The target was a bacterial protein of the vicinal oxygen chelate (VOC) family, possibly a single domain of it.

Target sequence: MRLLADEAKTTAFTHLAIAVTNLNASIAFYAKYGQMSVVRLRVEPGTVWMSDNIRPFALALLEEEEAKPILPPSHIGIACVSCEQVDQLCKLARKEGCLLDGPKDYGPPTGYAAYLRDPDGHHVEISYGQEAAYESRYTPYTDLA

Starting minibinder: EEEEEEEEEEIKKKFKKLAERYPTLADFIKKLAEKFGGDPGIDPEKTDFFYDPKTGKVSAKKR

Predicted structure:
């Protein structure tokens, strides 16, 4: 039996694309709640790629006249560095009217989390202690074949 | 000279409209306009623009 650790990795997650109806509002939301920044702009059709600047991964915001939201059980997950950060973002989200649920301890593997609604109704989880992501062994993206 | 000046002015107007369309990107678009606004070969509607967060530099690639 051949162990998986002997094989070169040839694929990786690179992006997630979502439809949005107002690029300006969506950029502001993910900059605020995800600490993401724009790294690429295409004017026609309106498209923005945002990054958390931690890994080679982009959230693509595709401007469309209509956007069907990502609804439960589906969601986008964003990690926070502490329960306090989750609380702080939830205080802001409640004031802005985009807090859907939490914050509360959902237990392993989710951890301490809350659910937000982006400008088009896409469900977004913010969490601290999301065990599954931290259990993975990583290989720097530049080492993939 | 007069034709070239008109092309540059039209490109600068496109960057101004782009900044009005995306106010959340005002600093980024200002950098784009400073670097590419005098270049009649850069049509914003046919170009992808990039921002490097490590260096703060912008770049462009025609589609």
């Amino acid at each position: 039996m051949r162990l998986l650790a002997d094989e070169a990795k040839t694929t990786a997650f690179t992006h997630l694309a979502i439809a949005v109806t107002n690029l300006n509002a969506s950029i502001a939301f993910y900059a605020k709640y995800g600490q993401m920044s724009v790294v690429r702009l295409r004017v026609e059709p309106g498209t923005v790629w945002m990054s958390d600047n931690i890994r080679p991964f982009a959230l693509a915001l595709l401007e469309e006249e209509e956007a069907k939201p990502i609804l439960p059980p589906s969601h986008i997950g964003i990690a926070c560095v502490s329960c306090e950060q989750v609380d702080q973002l939830c205080k802001l989200a409640r004031k802005e009217g985009c807090l859907l649920d939490g914050p509360k301890d959902y237990g392993p593997p989710t951890g301490y989390a809350a659910y937000l609604r982006d400008p088009d109704g896409h469900h977004v989880e913010i969490s601290y202690g999301q065990e599954a992501a931290y259990e993975s062994r990583y290989t720097p993206y530049t080492d993939l074949a | 000279e007069e034709e070239e000046e008109e092309e540059e002015e039209e490109i600068k107007k496109k960057f101004k409209k782009l900044a009005e369309r995306y106010p959340t990107l005002a600093d980024f678009i200002k950098k784009l306009a400073e670097k590419f606004g005098g270049d009649p070969g850069i049509d914003p509607e046919k170009t992808d623009f990039f921002y490097d967060p490590k260096t703060g530099k912008v770049s462009a690639k025609k589609r």

The site comprised a helix bearing Leu23, Asn24, Ile27 and Ala28, a strand from Val38 to Arg42, the loop that followed it, and nearby Val48, Asn53 and Glu63. The binder paired its own strand with the target's and laid its helices and their connecting loop alongside. All structures were predictions, and all binding outcomes were computed from them, not measured. Each step made substitutions in the parent sequence, the best binder up to that point, and was compared with it.

## Step 1: Phe49Glu + Pro53Ser

The binder's Phe49 made a backbone hydrogen bond with target Leu41, and its Pro53 rested against target Asn53. With Phe49Glu + Pro53Ser, the binder was expected to bind far less tightly. No reliable complex emerged. A charge beside the hydrophobic Leu41 may have been costly, but the substitutions were not separated.

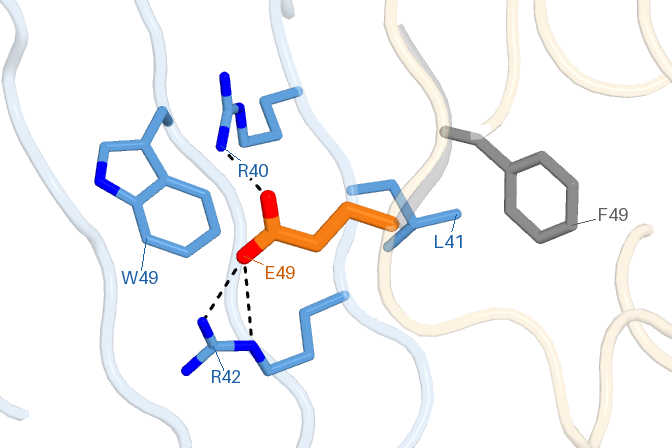
Phe49Glu near target Arg40, Leu41, Arg42 and Trp49, with the old side chain gray, the new one orange and target residues blue. Throughout, dashed lines are the polar contacts of just the one model drawn; only those that persist from model to model count as bonds in the text.

## Step 2: Thr24Tyr + Leu25Phe

In the binder's loop, Thr24 hydrogen-bonded to target Asn24, while Leu25 lay against target Ile27, Val38 and Leu41. Thr24Tyr + Leu25Phe rendered the binder much less potent in the prediction. Tyr24 traded the hydrogen bonding for contact with target Ile27 and Ala28, Phe25 kept leucine's partners, and binder Pro53 left target Asn53. The rings together were perhaps too bulky for this surface.

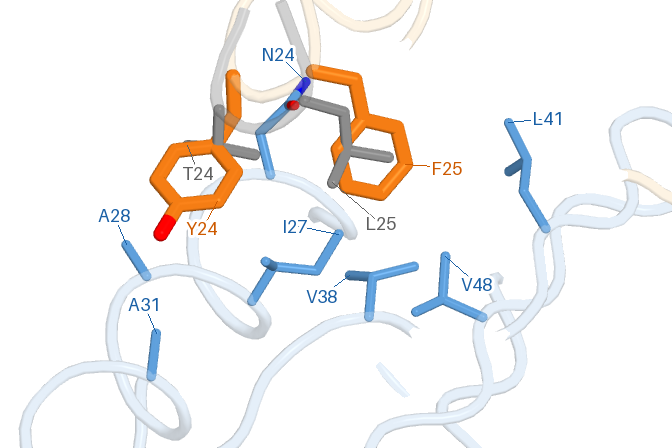
Thr24Tyr + Leu25Phe among target Asn24, Ile27, Ala28, Val38 and Leu41.

## Step 3: Arg21Lys

Arg21, in the binder's first helix, formed a salt bridge with target Glu63. For predicted binding, Arg21Lys was inconsequential, and the parent was kept. Lysine lost the bridge but made a backbone hydrogen bond with target Asn24, suggesting that the bridge was either minor or compensated.

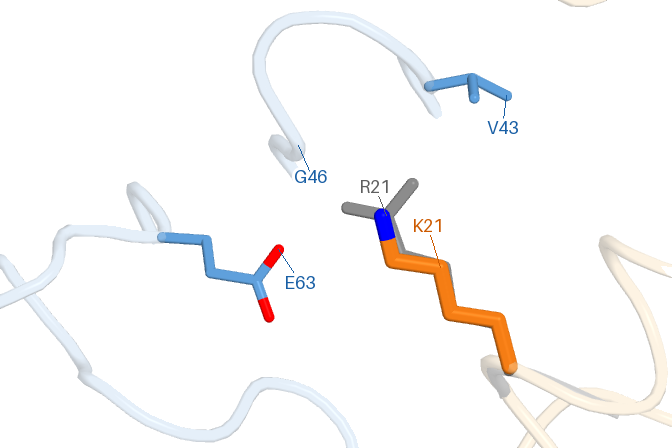
Arg21Lys near target Val43, Gly46 and Glu63.

## Step 4: Phe49Leu

Phe49Leu altered the binder strand where its backbone bonded to target Leu41. When it was tried, modelled binding dropped. Leu49 preserved the bond and packed against Leu41, while binder Tyr22 and Pro53 gained contact with target Leu41 and Val39, respectively. These contacts did not explain the loss; the ring may have helped support the binder's strand.

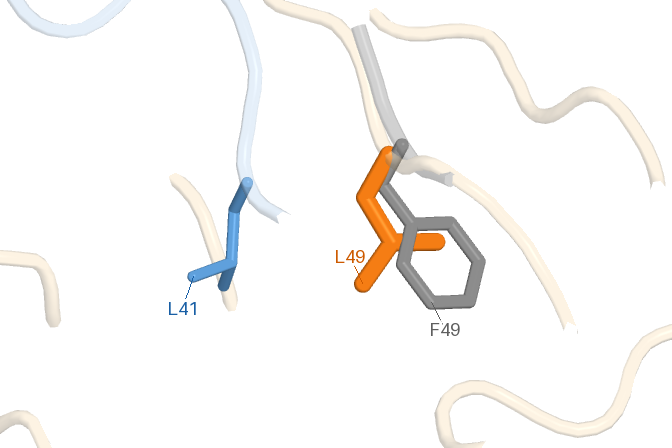
Phe49Leu beside target Leu41.

## Step 5: Pro23Ser + Thr47Arg

The binder's loop residue Pro23 sat against target Asn24, and its strand residue Thr47 only grazed target Leu41 and Val43. As a result of Pro23Ser + Thr47Arg, predicted affinity decreased. Ser23 made a backbone hydrogen bond with Asn24 in place of the packing, and Arg47 merely brushed Leu41. A looser loop or a charge near hydrophobic residues could have been responsible.

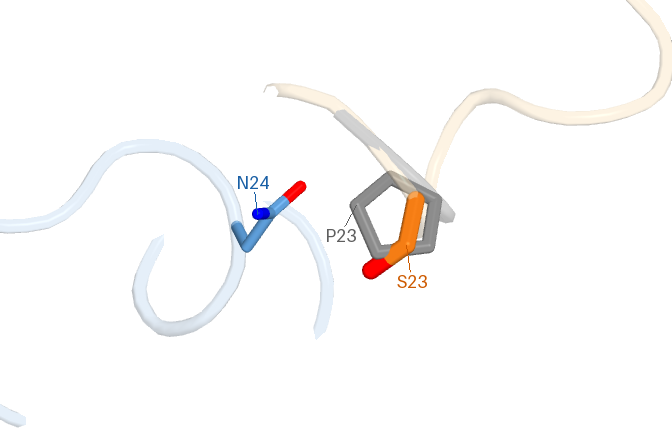
Pro23Ser beside target Asn24.

## Step 6: Phe28Pro + Glu45Ala

Phe28, in the binder's second helix, covered target Val38 and Leu41; its loop residue Glu45 lay at the fringe of target Val43 and Glu44. With Phe28Pro + Glu45Ala, the binder was expected to bind less tightly. Pro28 made no lasting contact, Ala45 stayed peripheral, and binder Pro53 lost target Asn53. Replacing a large hydrophobic ring with helix-disrupting proline was the likelier cause, though it was not tested alone.

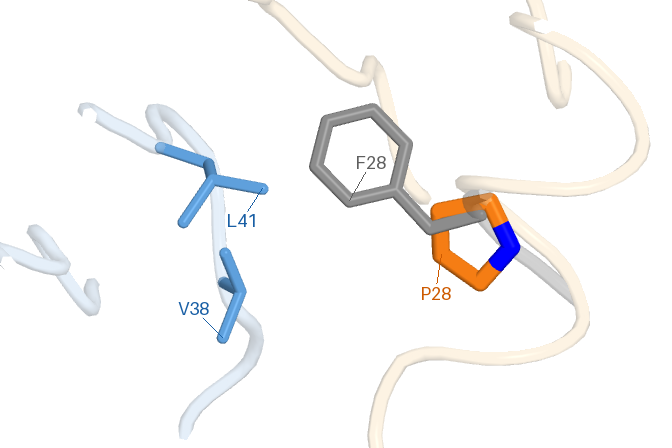
Phe28Pro near target Val38 and Leu41.

## Step 7: Leu18Thr

Leu18 projected from the binder's first helix onto target Val43. Leu18Thr rendered the binder about as potent as before in the model, and the parent stood. Threonine still reached Val43, so a smaller, partly polar side chain apparently sufficed there.

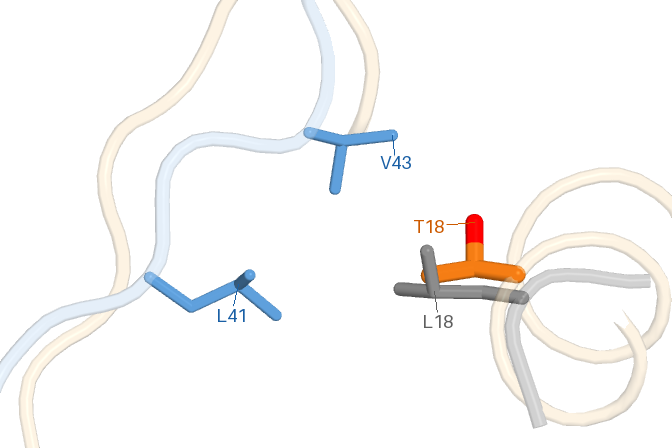
Leu18Thr near target Leu41 and Val43.

## Step 8: Pro23Ala + Leu25Arg

The binder's Pro23 touched target Asn24, and its Leu25 occupied the patch formed by target Ile27, Val38 and Leu41. For predicted binding, Pro23Ala + Leu25Arg was severely harmful. The binder could no longer be placed with confidence. Burying arginine in a nonpolar patch would be expensive, although losing the proline may also have contributed.

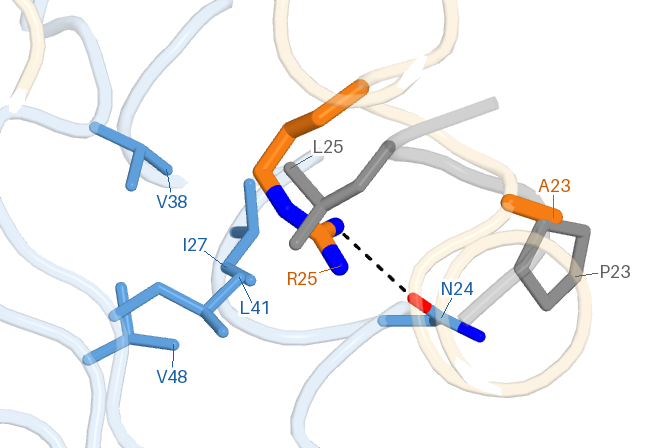
Pro23Ala + Leu25Arg near target Asn24, Ile27, Val38, Leu41 and Val48.

## Step 9: Phe49Leu + Phe50Tyr

On the binder's strand, Phe49 paired with target Leu41 and Phe50 lay against target Arg40. When Phe49Leu + Phe50Tyr was tried, binding fell, according to the model. Leu49 behaved as before, and Tyr50 added a hydrogen bond to Arg40, but binder Asp48 stopped packing against target Arg42. Since Phe49Leu was unfavorable alone, the result showed only that tyrosine did not rescue it.

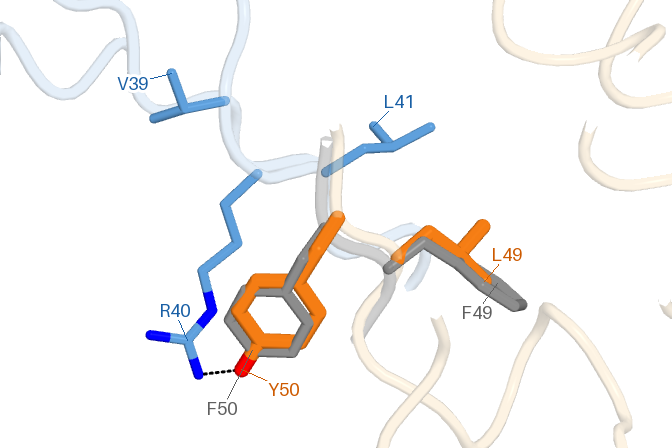
Phe49Leu + Phe50Tyr beside target Val39, Arg40 and Leu41.

## Step 10: Phe49Met + Phe50Leu

These substitutions replaced the same binder residues, the partners of target Leu41 and Arg40, with nonaromatic ones. As a result of Phe49Met + Phe50Leu, computed affinity declined. Both partners were retained, but binder Lys61 now approached the similarly charged Arg40. That repulsion, or the missing ring at position 49, may have accounted for the decline.

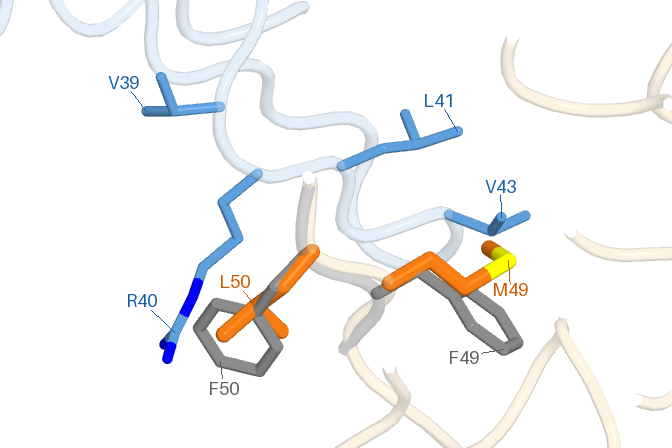
Phe49Met + Phe50Leu beside target Val39, Arg40, Leu41 and Val43.

## Step 11: Phe28Met + Phe49Glu

The binder's Phe28 packed against target Val38 and Leu41, and its Phe49 bonded to the backbone of Leu41. With Phe28Met + Phe49Glu, far weaker binding was expected. The modelled arrangement was too uncertain to assign contacts. This echoed step 1 and cast suspicion on the shared Glu49, without isolating it.

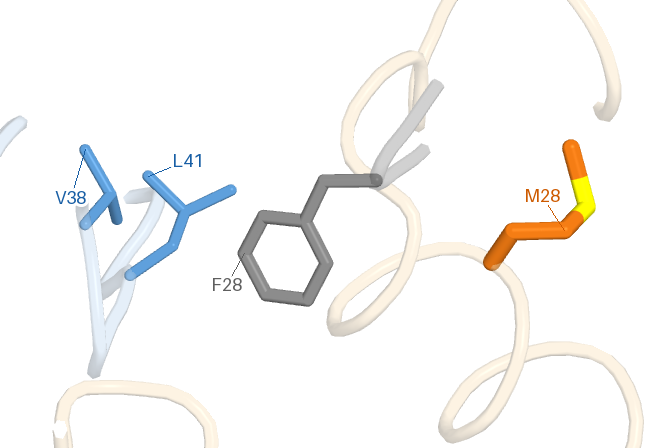
Phe28Met near target Val38 and Leu41, with the variant laid onto the parent's pose.

## Step 12: Arg63Met

The binder's terminal Arg63 packed against target Arg42 despite their like charges, and hydrogen-bonded to the backbone of target Glu44. Arg63Met rendered the binder neither more nor less potent in the prediction, and was not adopted. Methionine kept only the packing, so relief of the repulsion may have offset the lost bond.

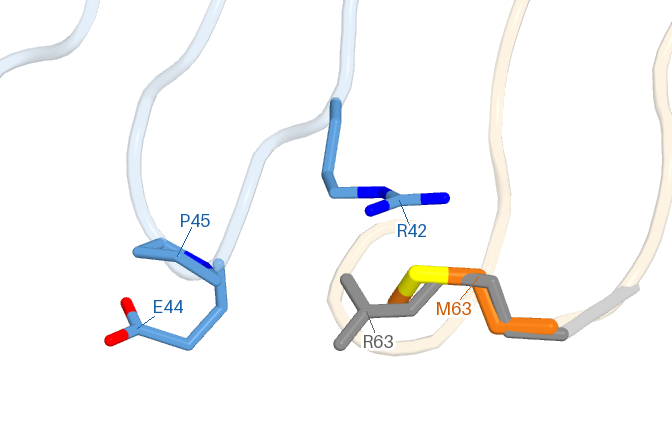
Arg63Met near target Arg42, Glu44 and Pro45.

## Step 13: Phe50Val

The ring of binder Phe50 lay along target Arg40. For modelled binding, Phe50Val was harmful. Valine still touched Arg40, but binder Lys61 came close to that arginine, as in step 10. A short, branched side chain probably covered Arg40 less well and left the positive charges facing each other.

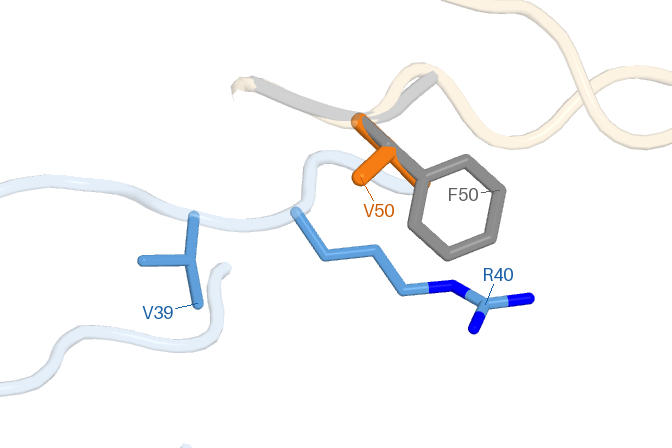
Phe50Val beside target Val39 and Arg40.

## Step 14: Pro44Phe

Pro44, in the loop before the binder's strand, made only glancing contact with target Val43. When Pro44Phe was tried, predicted binding rose, and this variant became the parent sequence. Phe44 itself only skimmed target Val43 and Glu44, but binder Phe49 now packed against Val43, and binder Pro53 against target Val39. The benefit thus seemed indirect, perhaps from a better-seated strand.

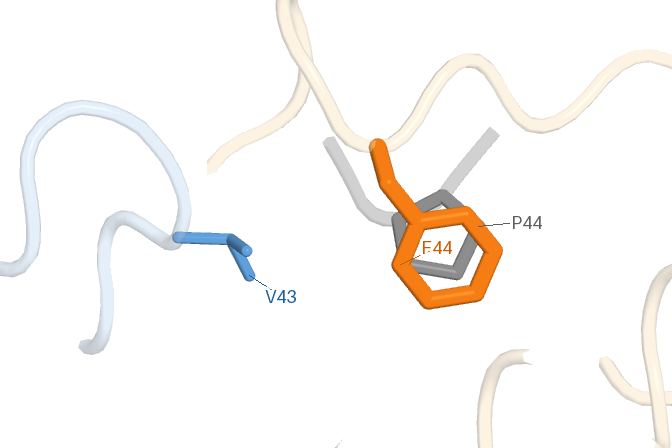
Pro44Phe near target Val43.

## Step 15: Glu45Arg + Phe50Met

In the new parent, Glu45 lightly touched target Glu44, and Phe50 still rested on target Arg40. As a result of Glu45Arg + Phe50Met, predicted affinity held, and neither substitution was retained. Arg45 remained marginal, while Met50 maintained the packing. Methionine's length may have covered Arg40 where valine could not, although compensation by Arg45 was not excluded.

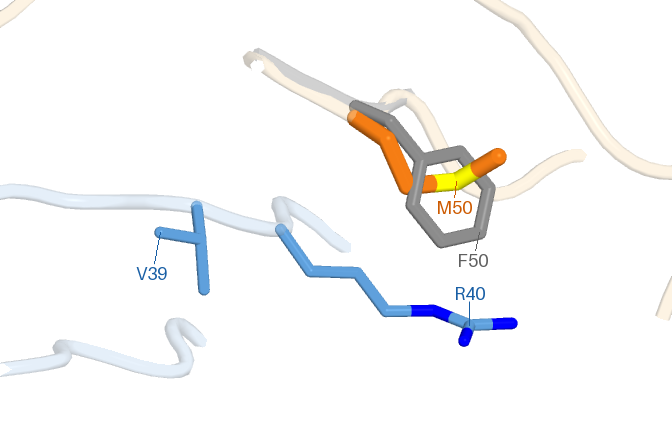
Phe50Met beside target Val39 and Arg40.

## Step 16: Thr24Val + Leu25Met

The binder's Thr24 hydrogen-bonded to target Asn24, and its Leu25 contacted target Ile27, Val38 and Leu41. With Thr24Val + Leu25Met, the binder was expected to bind more tightly, and both were carried forward alongside Phe44. Val24 gave up the side-chain hydrogen bond, kept the backbone one, and extended its packing to target Ile27 and Ala28. Met25 additionally reached target Val48, and binder Phe44 settled against target Val43. Compact or flexible nonpolar side chains apparently fitted better than the rings of step 2, though the credit could not be divided.

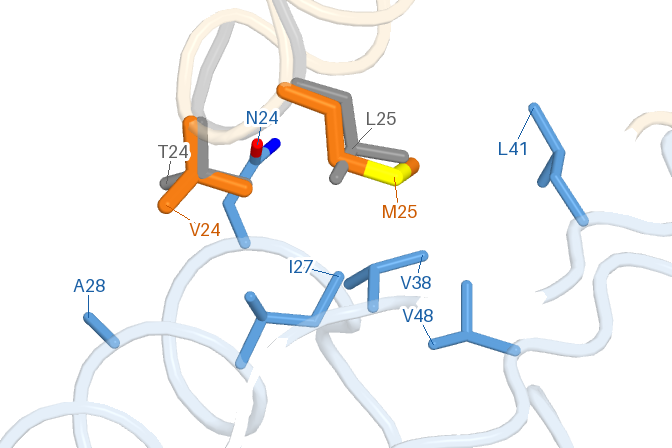
Thr24Val + Leu25Met among target Asn24, Ile27, Ala28, Val38, Leu41 and Val48.

## Step 17: Asp52Asn

Asp52, on the binder's strand, had no persistent contact with the target. Asp52Asn rendered the binder no more or less potent in the model, so the parent remained. Asn52 likewise made no steady contact, which probably explained the tolerance. A salt bridge between binder Arg21 and target Glu44 disappeared without evident cost.

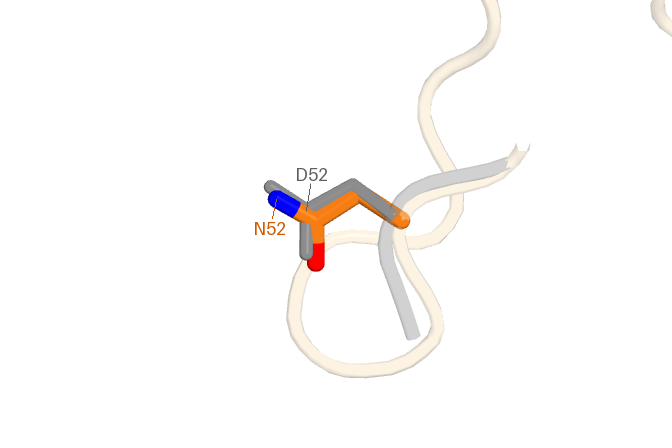
Asp52Asn, with no target residue close enough to be drawn.

## Step 18: Asp48Lys

Asp48, on the binder's strand, formed salt bridges with target Arg40 and Arg42. For predicted binding, Asp48Lys was very harmful. Lysine placed a positive charge beside these arginines, and binder Arg63 lost its hold on target Arg42 and Glu44. Attraction had most likely turned into repulsion.

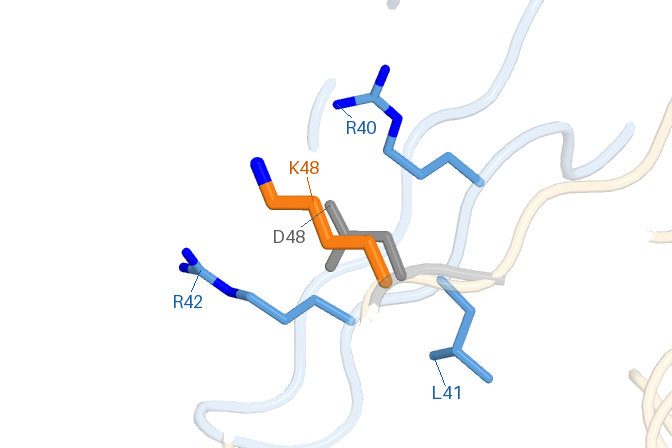
Asp48Lys beside target Arg40, Leu41 and Arg42.

## The resulting design and the target's preferences

The best design, from step 16, carried Thr24Val + Leu25Met + Pro44Phe. Its interface was modelled with confidence, and it was predicted to bind far better than the starting design.

Final sequence: EEEEEEEEEEIKKKFKKLAERYPVMADFIKKLAEKFGGDPGIDFEKTDFFYDPKTGKVSAKKR

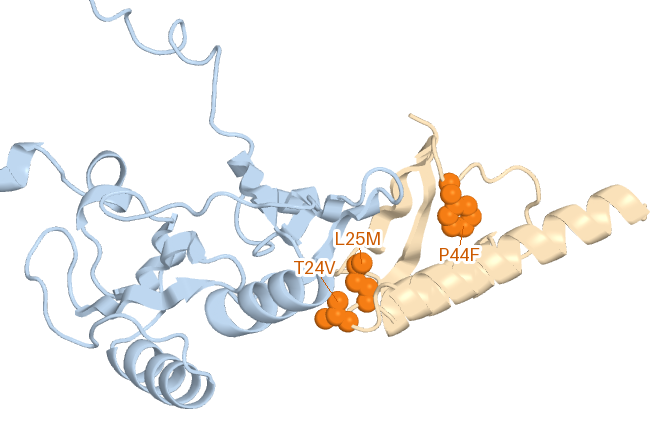
The final complex, with the target pale blue, the binder pale orange and the side chains that differed from the start shown as orange spheres.

The predictions favored a binder strand paired with target Val39 and Leu41 through the backbone of positions 51 and 49. Along it, they favored aspartate at 48 facing target Arg40 and Arg42, phenylalanine at 49, and phenylalanine or possibly methionine at 50 over Arg40. Phenylalanine was preferred to proline at 44, near target Val43.

Beside the strand, the models favored nonpolar coverage of target Ile27, Ala28, Val38, Leu41 and Val48, supplied by the binder's Val24, Met25 and Phe28, with Pro23 against target Asn24. Binder positions 18, 21, 52 and 63 tolerated the substitutions tried.

The clearest things to avoid were a positive charge at binder position 48, leucine at 49 and valine at 50. On the evidence of combined substitutions only, the predictions also disfavored charges at 25 or 49, paired aromatic rings at 24 and 25, proline at 28, and the loss of proline at 23.